# Design review: a nanobody against Leptospira VapC

Target, the ribonuclease VapC from Leptospira: MLIDSDVLIDYLRGYEKAIGWLHSISEPISISGYSYFELVEGCRNTKDLQRLEKFISVFEVLWLEEKEIQHALSILKINKFKNGMGFIDCLIGQTCISYKRRLYTFNLKHYKAFPGIKISKPYEK

Starting nanobody (VHH): QVQLVESGGGLVQAGGSLRLSCAASGITVDDYDMAWYRQDPGKQRALVARILILGATTYDDSVKGRFTISRDNAKNTVHLQMNSLKPEDTAVYYCNARTPVKGSNYWGQGTQVTVSS

Computed backbone of the complex, before any changes:
């Protein structure tokens, strides 16, 4: 299973439903390296970064190879002006396709652009 | 081997204060989501306070503004500062350490807190 940045941010902010959901998972969990980039960019100081590094160490971090990144770019070109897809979401969506993982997210609108992507909401907000 | 040892419980009058301590061995408290739970006779343990691996804290509504969870990494200890205590706060308090995702889940043996009117 692969967890999107928005769910991880909910956990980091102390949202109880996100904490409870993460604590309940019994299978291996992955994140996209591009969610990792996004989380690092959101850090305000070195202390936040050090704490984030500890948190990320409990996940398998998944990266794309060049051809997969190029395919994500082609999806972005097609969809950028249709639904306002950002490049990070595009890379995360491609990660789910390349590794054949179900993505847990609340951002269903953008990821529908990927044929065959499997998406689920982790909990009710 | 992992051990969590609670201390600092006891008898106190309403309006008073206690400071609970949870000394950890076999784990580093900074690597875990740490929590205090309470248990009333015949009931399941209920969350009182949590401090996440990244420092965010959450509290049960009944203790907000009165209780403070904190972490002392140098002593490998988690604390619960309990102020303005009420008779309703009487319970056995347990320290909990849990990995942020599936993994280890450790409990202490508990410490009794008794608040008299």
């Amino acid at each position: 299973m692969l967890i999107d940045s928005d769910v991880l941010i909910d956990y980091l902010r102390g949202y109880e439903k996100a904490i409870g959901w993460l604590h309940s998972i019994s299978e291996p969990i992955s994140i996209s390296g591009y969610s990792y980039f996004e989380l690092v960019e959101g850090c305000r100081n070195t202390k936040d970064l050090q704490r984030l590094e500890k948190f990320i160490s409990v996940f398998e971090v998944l990266w794309l190879e060049e051809k997969e990144i190029q395919h994500a770019l082609s999806i972005l070109k097609i969809n950028k002006f249709k639904n306002g897809m950002g490049f990070i979401d595009c890379l995360i969506g491609q990660t789910c396709i390349s590794y054949k993982r179900r993505l847990y997210t609340f951002n269903l609108k953008h990821y529908k652009a990927f044929p065959g992507i499997k998406i689920s909401k982790p909990y009710e907000k | 081997q992992v051990q969590l040892v609670e201390s600092g419980g006891g008898l106190v009058q309403a309006g008073g204060s206690l400071r609970l301590s949870c000394a950890a061995s076999g784990i580093t408290v900074d690597d875990y989501d740490m929590a205090w739970y309470r248990q009333d006779p015949g009931k399941q343990r209920a969350l009182v306070a949590r401090i996440l691996i990244l420092g965010a804290t959450t509290y049960d509504d009944s203790v907000k503004g009165r209780f403070t969870i904190s972490r002392d990494n140098a002593k490998n200890t988690v604390h619960l500062q309990m102020n303005s205590l009420k008779p309703e706060d009487t319970a056995v308090y347990y320290c909990n350490a849990r990995t942020p995702v599936k993994g280890s889940n450790y409990w202490g043996q508990g410490t009794q807190v008794t608040v008299s009117s």

The site was mostly helical. On the target, Tyr11, Leu12, Ile19 and Phe55 offered hydrophobic surface, bordered by Glu16, His23, Arg51 and Lys54 and extending toward Ile25, Ile29, Val58 and Phe59. The nanobody approached with all three of its binding loops, CDR1 to CDR3.

All structures and outcomes here were computed, and none was tested experimentally. Numbering runs sequentially along each chain and follows no antibody scheme. Every replacement was in the binder, and each mutant was built on and compared with the current lead, initially the starting design.

## The CDR1 edge and CDR2

Asp31→Asn altered a CDR1 residue that only grazed target Lys54. Predicted recognition of the target was essentially intact, and the current lead stayed. Asn31 grazed the same lysine, while binder Ile53 lost its packing there. The charge at 31 apparently mattered little in this pose.

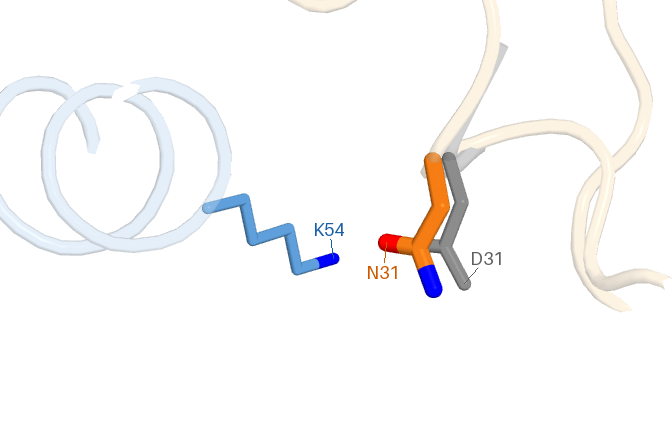
Asp31→Asn beside target Lys54, with the old side chain gray, the new one orange and target residues blue. Dashes in these pictures mark polar contacts in a single prediction; the text follows the consensus of the predictions, so the two can differ.

Leu52→Tyr + Ile53→Leu changed adjacent CDR2 residues, the first resting on target Tyr11 and Ile19, the second on target Lys54 and Phe55. This mutant underperformed the current lead in the prediction and had no reliable pose. Tyrosine may have been too bulky, though the reshaped side chain at 53 could also have contributed.

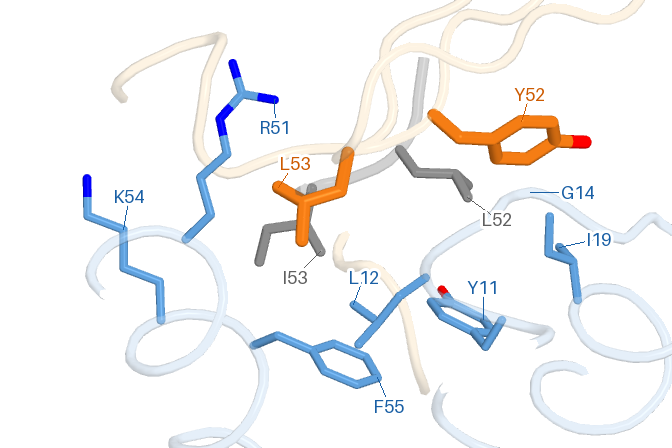
Leu52→Tyr + Ile53→Leu near target Tyr11, Ile19, Lys54 and Phe55.

Arg50→Lys + Leu54→Glu involved two more CDR2 residues. Arg50 formed a salt bridge with target Glu16 and touched Ile19; Leu54 lay against target Leu12, Arg51 and Phe55, with a backbone hydrogen bond to Arg51. The complex was predicted to be less stable, and its geometry was uncertain. Lysine's shorter reach or a carboxylate among hydrophobic groups could have been responsible.

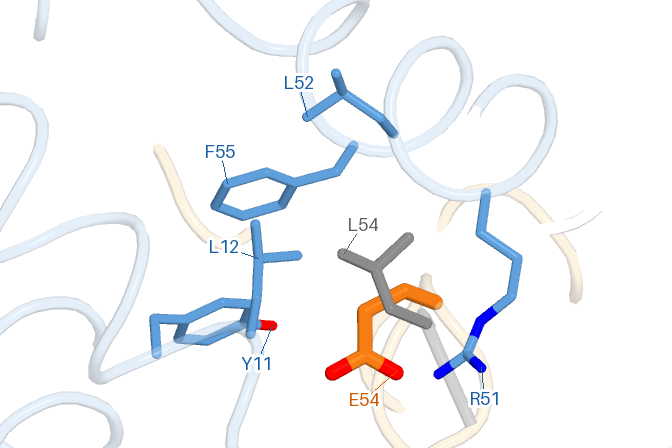
Leu54→Glu among target Tyr11, Leu12, Arg51 and Phe55.

Leu52→Glu, on its own, put a charge where leucine had covered target Tyr11 and Ile19. Modelled recognition was poorer, with no dependable placement of the binder. That nonpolar patch probably could not compensate a carboxylate for the water it would shed.

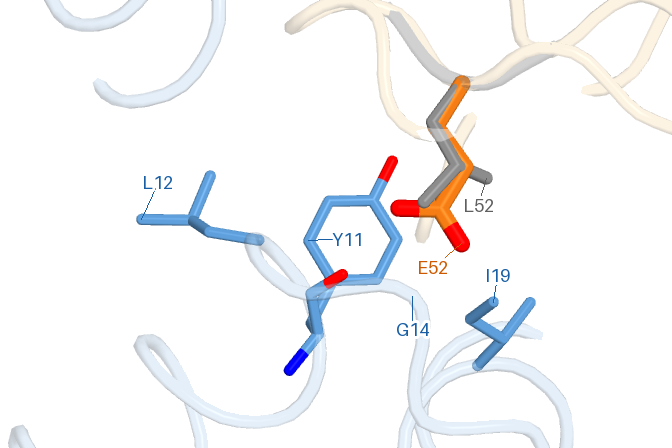
Leu52→Glu laid onto the earlier design's pose, near target Tyr11, Leu12, Gly14 and Ile19.

## CDR3 and the surface around target Tyr11

Thr99→Asp + Val101→Tyr lay in CDR3, where Thr99 brushed target His23 and Val101 nestled against target Ile29, Val58 and Phe59. The binder bearing both was predicted to underperform the current lead, and no clear pose emerged. Tyrosine may have overfilled valine's niche, but the added charge could not be excluded as a cause.

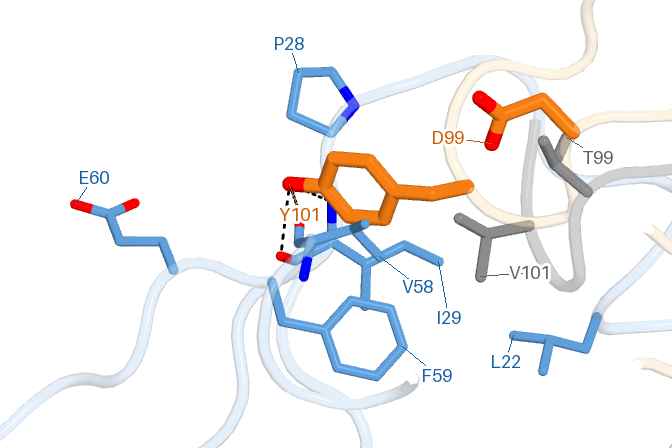
Thr99→Asp + Val101→Tyr near target Leu22, Ile29, Val58 and Phe59.

Asp33→Met + Leu54→Phe replaced a CDR1 aspartate that touched and hydrogen-bonded to target Tyr11 and His23, along with the leucine on target Leu12, Arg51 and Phe55. The computed complex was less stable and lacked a trustworthy arrangement. Methionine could not reproduce the aspartate's bonds, and phenylalanine may have crowded the CDR2 turn.

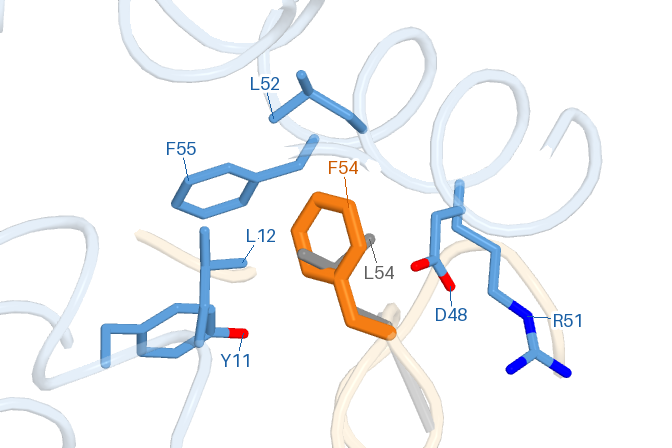
Leu54→Phe laid onto the earlier design's pose, near target Leu12, Arg51 and Phe55.

Asp33→Thr + Leu52→Phe changed two residues that shared target Tyr11 and also met His23 and Ile19, respectively. Recognition was predicted to be poorer, and the docking was unresolved. Threonine might not have sustained the hydrogen bonds, and the ring might not have fitted.

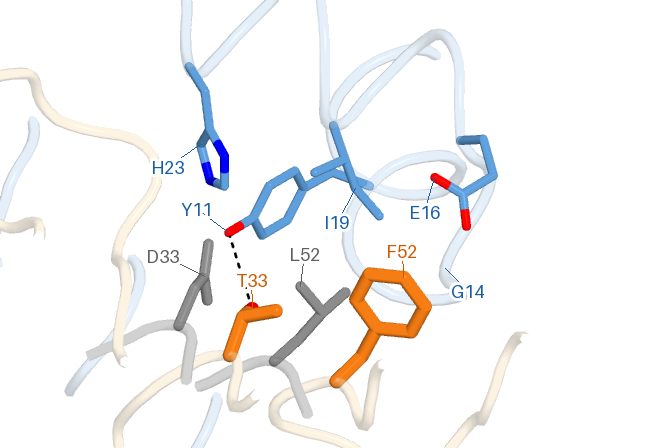
Asp33→Thr + Leu52→Phe near target Tyr11, Ile19 and His23.

Asp30→Arg + Leu52→Phe reversed the charge of a CDR1 residue salt-bridged to target Lys54 and enlarged the leucine on target Tyr11 and Ile19. The mutant fell behind the current lead in the modelling, without a credible pose. Repulsion from the lysine was as plausible a cause as crowding at 52.

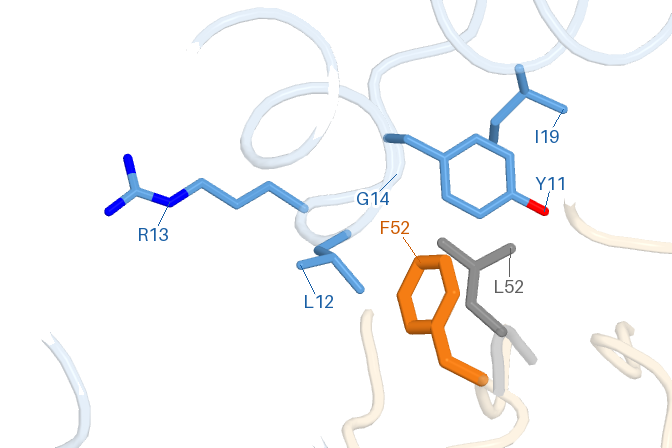
Leu52→Phe near target Tyr11, Leu12, Gly14 and Ile19.

Leu52→Phe + Gly55→Ser combined that enlargement over target Tyr11 and Ile19 with a replacement at a glycine barely reaching target Arg51. The predicted complex was less stable, and the binder could not be placed with confidence. Every aromatic at 52 had now accompanied a setback, suggesting limited room, although none had been tried alone.

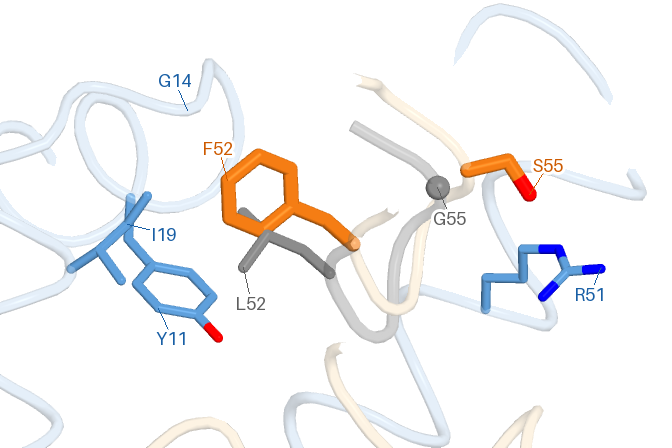
Leu52→Phe + Gly55→Ser near target Tyr11, Ile19 and Arg51.

Asp33→Thr + Lys102→Tyr replaced the hydrogen-bond partner of target Tyr11 and His23 and a CDR3 lysine resting on target Ser26. Computed recognition was poorer, again with an uncertain pose. Loss of Asp33 was a recurring suspect, though bulk at 102 offered another explanation.

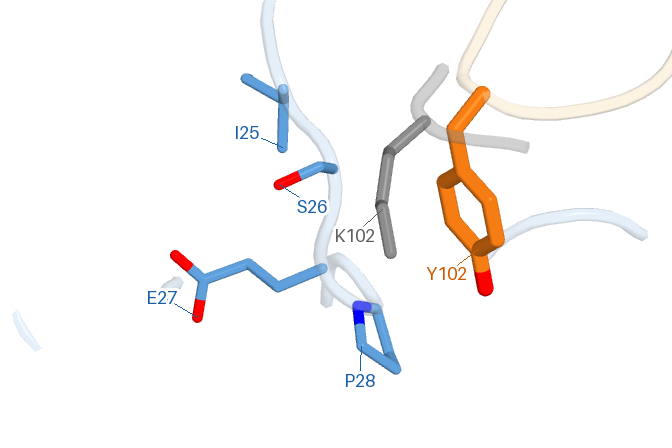
Lys102→Tyr beside target Ile25, Ser26, Glu27 and Pro28.

## The CDR2 turn and the CDR3 tip

Leu54→Gly removed the side chain lying on target Leu12, Arg51 and Phe55. This binder was predicted to outperform the current lead and took its place. Gly54 only skimmed target Arg51 and Lys54. Binder Asp30 gained packing on Lys54, while Pro100 lost target Phe55 and Val101 lost target Ile29. These contacts did not explain the gain. Glycine may have relaxed the turn, which neither glutamate nor phenylalanine would have done.

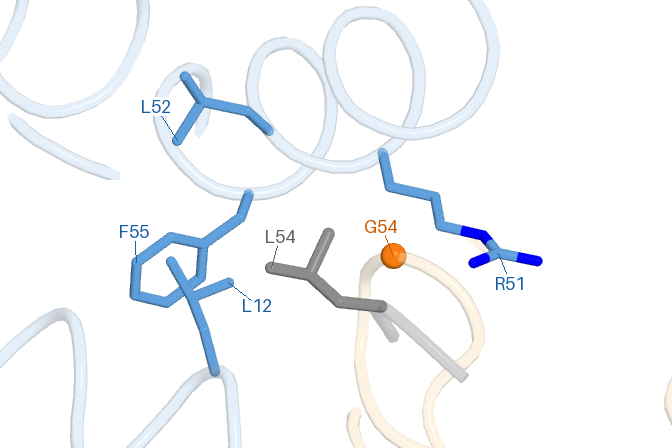
Leu54→Gly near target Leu12, Arg51 and Phe55.

Ile53→Val + Lys102→Ala shortened the residue on target Lys54 and Phe55 and trimmed a lysine that by then had no steady contact. The modelled complex was far more stable, and the mutant became the current lead. Val53 kept the packing and added a backbone hydrogen bond to target Tyr11. Ala102 touched target Ser26 and bonded backbone to backbone with Ile25, while binder Pro100 settled onto target Tyr11, Phe55 and Val58. Smaller side chains probably let both loops approach more closely, though their contributions could not be separated.

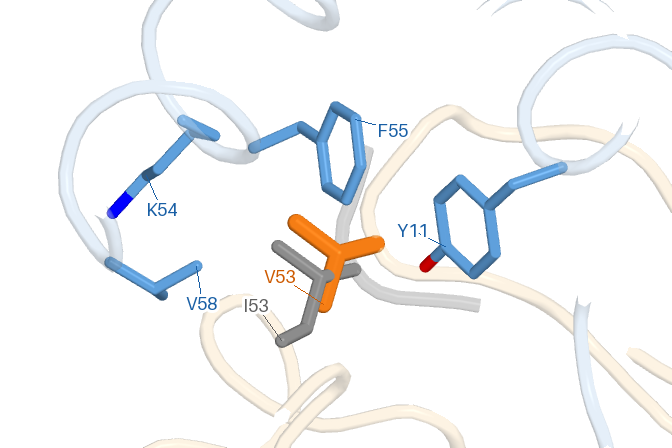
Ile53→Val near target Tyr11, Lys54, Phe55 and Val58.

Asp31→Asn + Val53→Ile neutralized an aspartate now salt-bridged to target Lys54 and enlarged the valine that lay on Lys54 and Phe55 and bonded to Tyr11. Predicted recognition was poorer, so neither was kept. Asn31 scarcely reached the lysine, and Ile53 touched all of valine's partners but lacked the backbone bond. Either loss could have mattered: the earlier tolerance of Asn31 dated from a pose without that salt bridge.

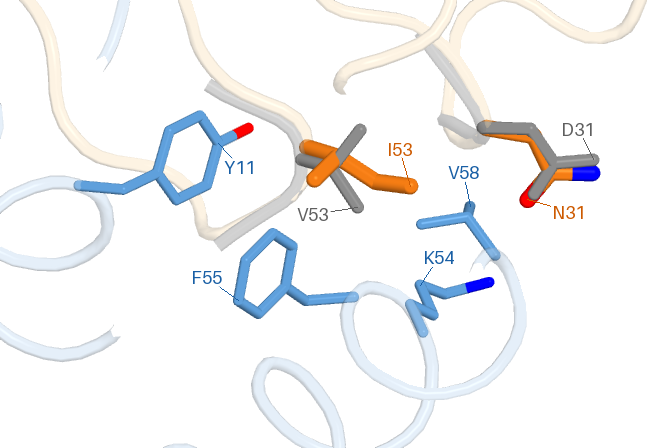
Asp31→Asn + Val53→Ile near target Tyr11, Lys54 and Phe55.

Ala102→Pro altered the residue touching target Ser26 and backbone-bonded to Ile25. The mutant was computed to underperform the current lead. Pro102 leaned on target Ile25, Ser26 and Ile29, but the bond vanished. So did hydrogen bonds from binder Val53 to target Tyr11 and from binder Arg98 to target His23, along with Val101's contact with target Leu22. Proline is rigid and has no amide hydrogen, so it probably disrupted the backbone pairing and shifted the binder.

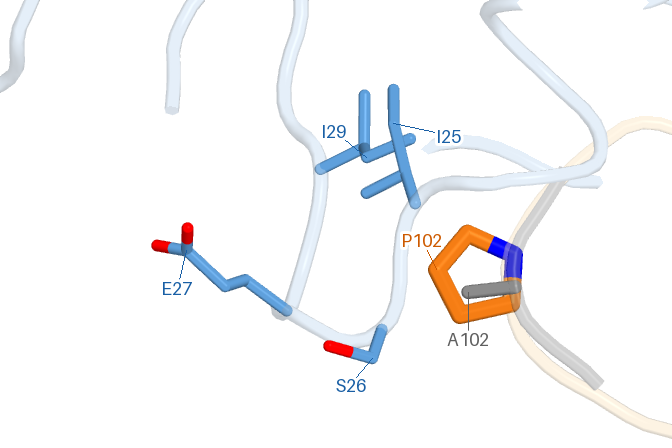
Ala102→Pro beside target Ile25, Ser26 and Ile29.

## CDR3 between target His23 and Phe55

Thr28→Ile + Pro100→His changed a CDR1 residue with no lasting contact and the proline on target Tyr11, Phe55 and Val58. The complex was predicted to be more stable, and both replacements entered the current lead. His100 retained the packing and hydrogen-bonded to the backbone of target Phe55. Binder Asp30 gained a salt bridge and backbone bond with target Arg51, and Arg50 packed against target Glu16, although Val101 lost target Leu22 and Val58. Histidine's polar ring seemed the likelier contributor, but Ile28, still without steady contact, might have acted through CDR1's shape.

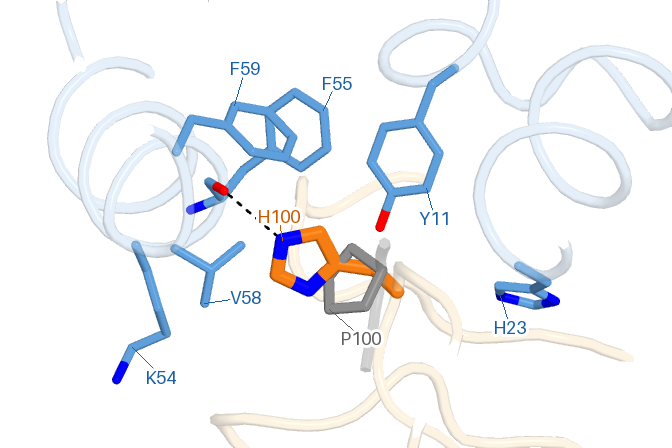
Pro100→His near target Tyr11, Phe55, Val58 and Phe59.

Arg98→Gln + Ala102→Gly replaced an arginine that touched and hydrogen-bonded to target His23, and an alanine then lying on target Ile25 and Ser26, backbone-bonded to His23 and Ile25. Modelled recognition was better, and this mutant became the current lead. Gln98 kept only the packing on His23. Gly102 paired with the backbone of target Leu22 instead, and binder Val101 gained target Ile25 and Val58. Added flexibility may have seated the valine better, though glutamine's share was unknown.

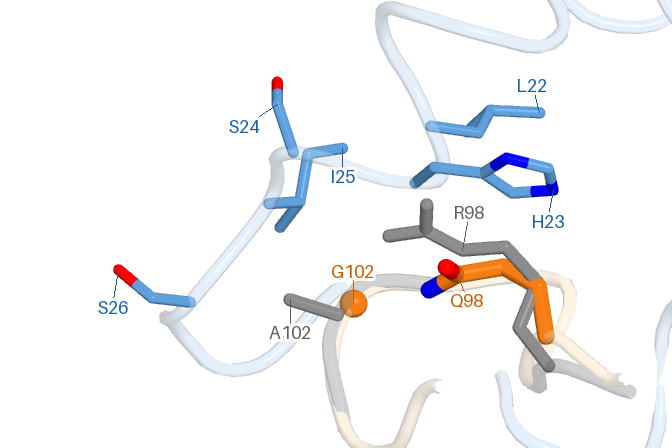
Arg98→Gln + Ala102→Gly near target Leu22, His23, Ile25 and Ser26.

## The assembled interface

That mutant was the best design overall, predicted to be far better than the start and modelled with a confident interface. It carried Thr28→Ile + Ile53→Val + Leu54→Gly + Arg98→Gln + Pro100→His + Lys102→Gly.

Final sequence: QVQLVESGGGLVQAGGSLRLSCAASGIIVDDYDMAWYRQDPGKQRALVARILVGGATTYDDSVKGRFTISRDNAKNTVHLQMNSLKPEDTAVYYCNAQTHVGGSNYWGQGTQVTVSS

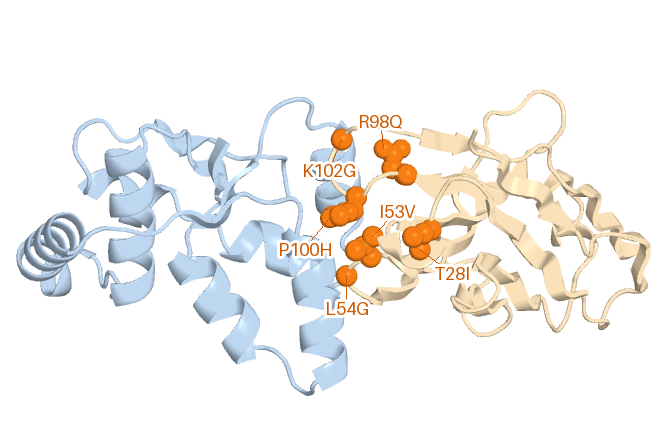
The final complex, with the target pale blue, the binder pale orange and side chains that differ from the start as orange spheres.

## What the target wants

The predictions favored compact hydrophobic side chains at the core: binder Leu52 on target Tyr11 and Ile19, Val53 on target Lys54 and Phe55, and Val101 against target Ile25, Ile29, Val58 and Phe59. Binder His100 added a ring that could both pack and hydrogen-bond at target Phe55.

Around that core, they favored matched polar partners: binder Asp30 and Asp31 toward the basic patch of target Arg51 and Lys54, Asp33 toward target Tyr11 and His23, and Arg50 toward target Glu16. Small, flexible residues suited binder positions 54 and 102, where the final glycines made backbone bonds to target Tyr11 and Leu22, respectively. Binder framework Arg71 remained close to target Arg51, a possible repulsion that was not explored.

The clearest things to avoid were glutamate at binder position 52 and proline at 102, each predicted to be harmful alone. Aromatics at 52, 54, 101 or 102, and loss of Asp30, Asp33 or Arg50, also looked unfavorable, but that evidence came only from paired replacements.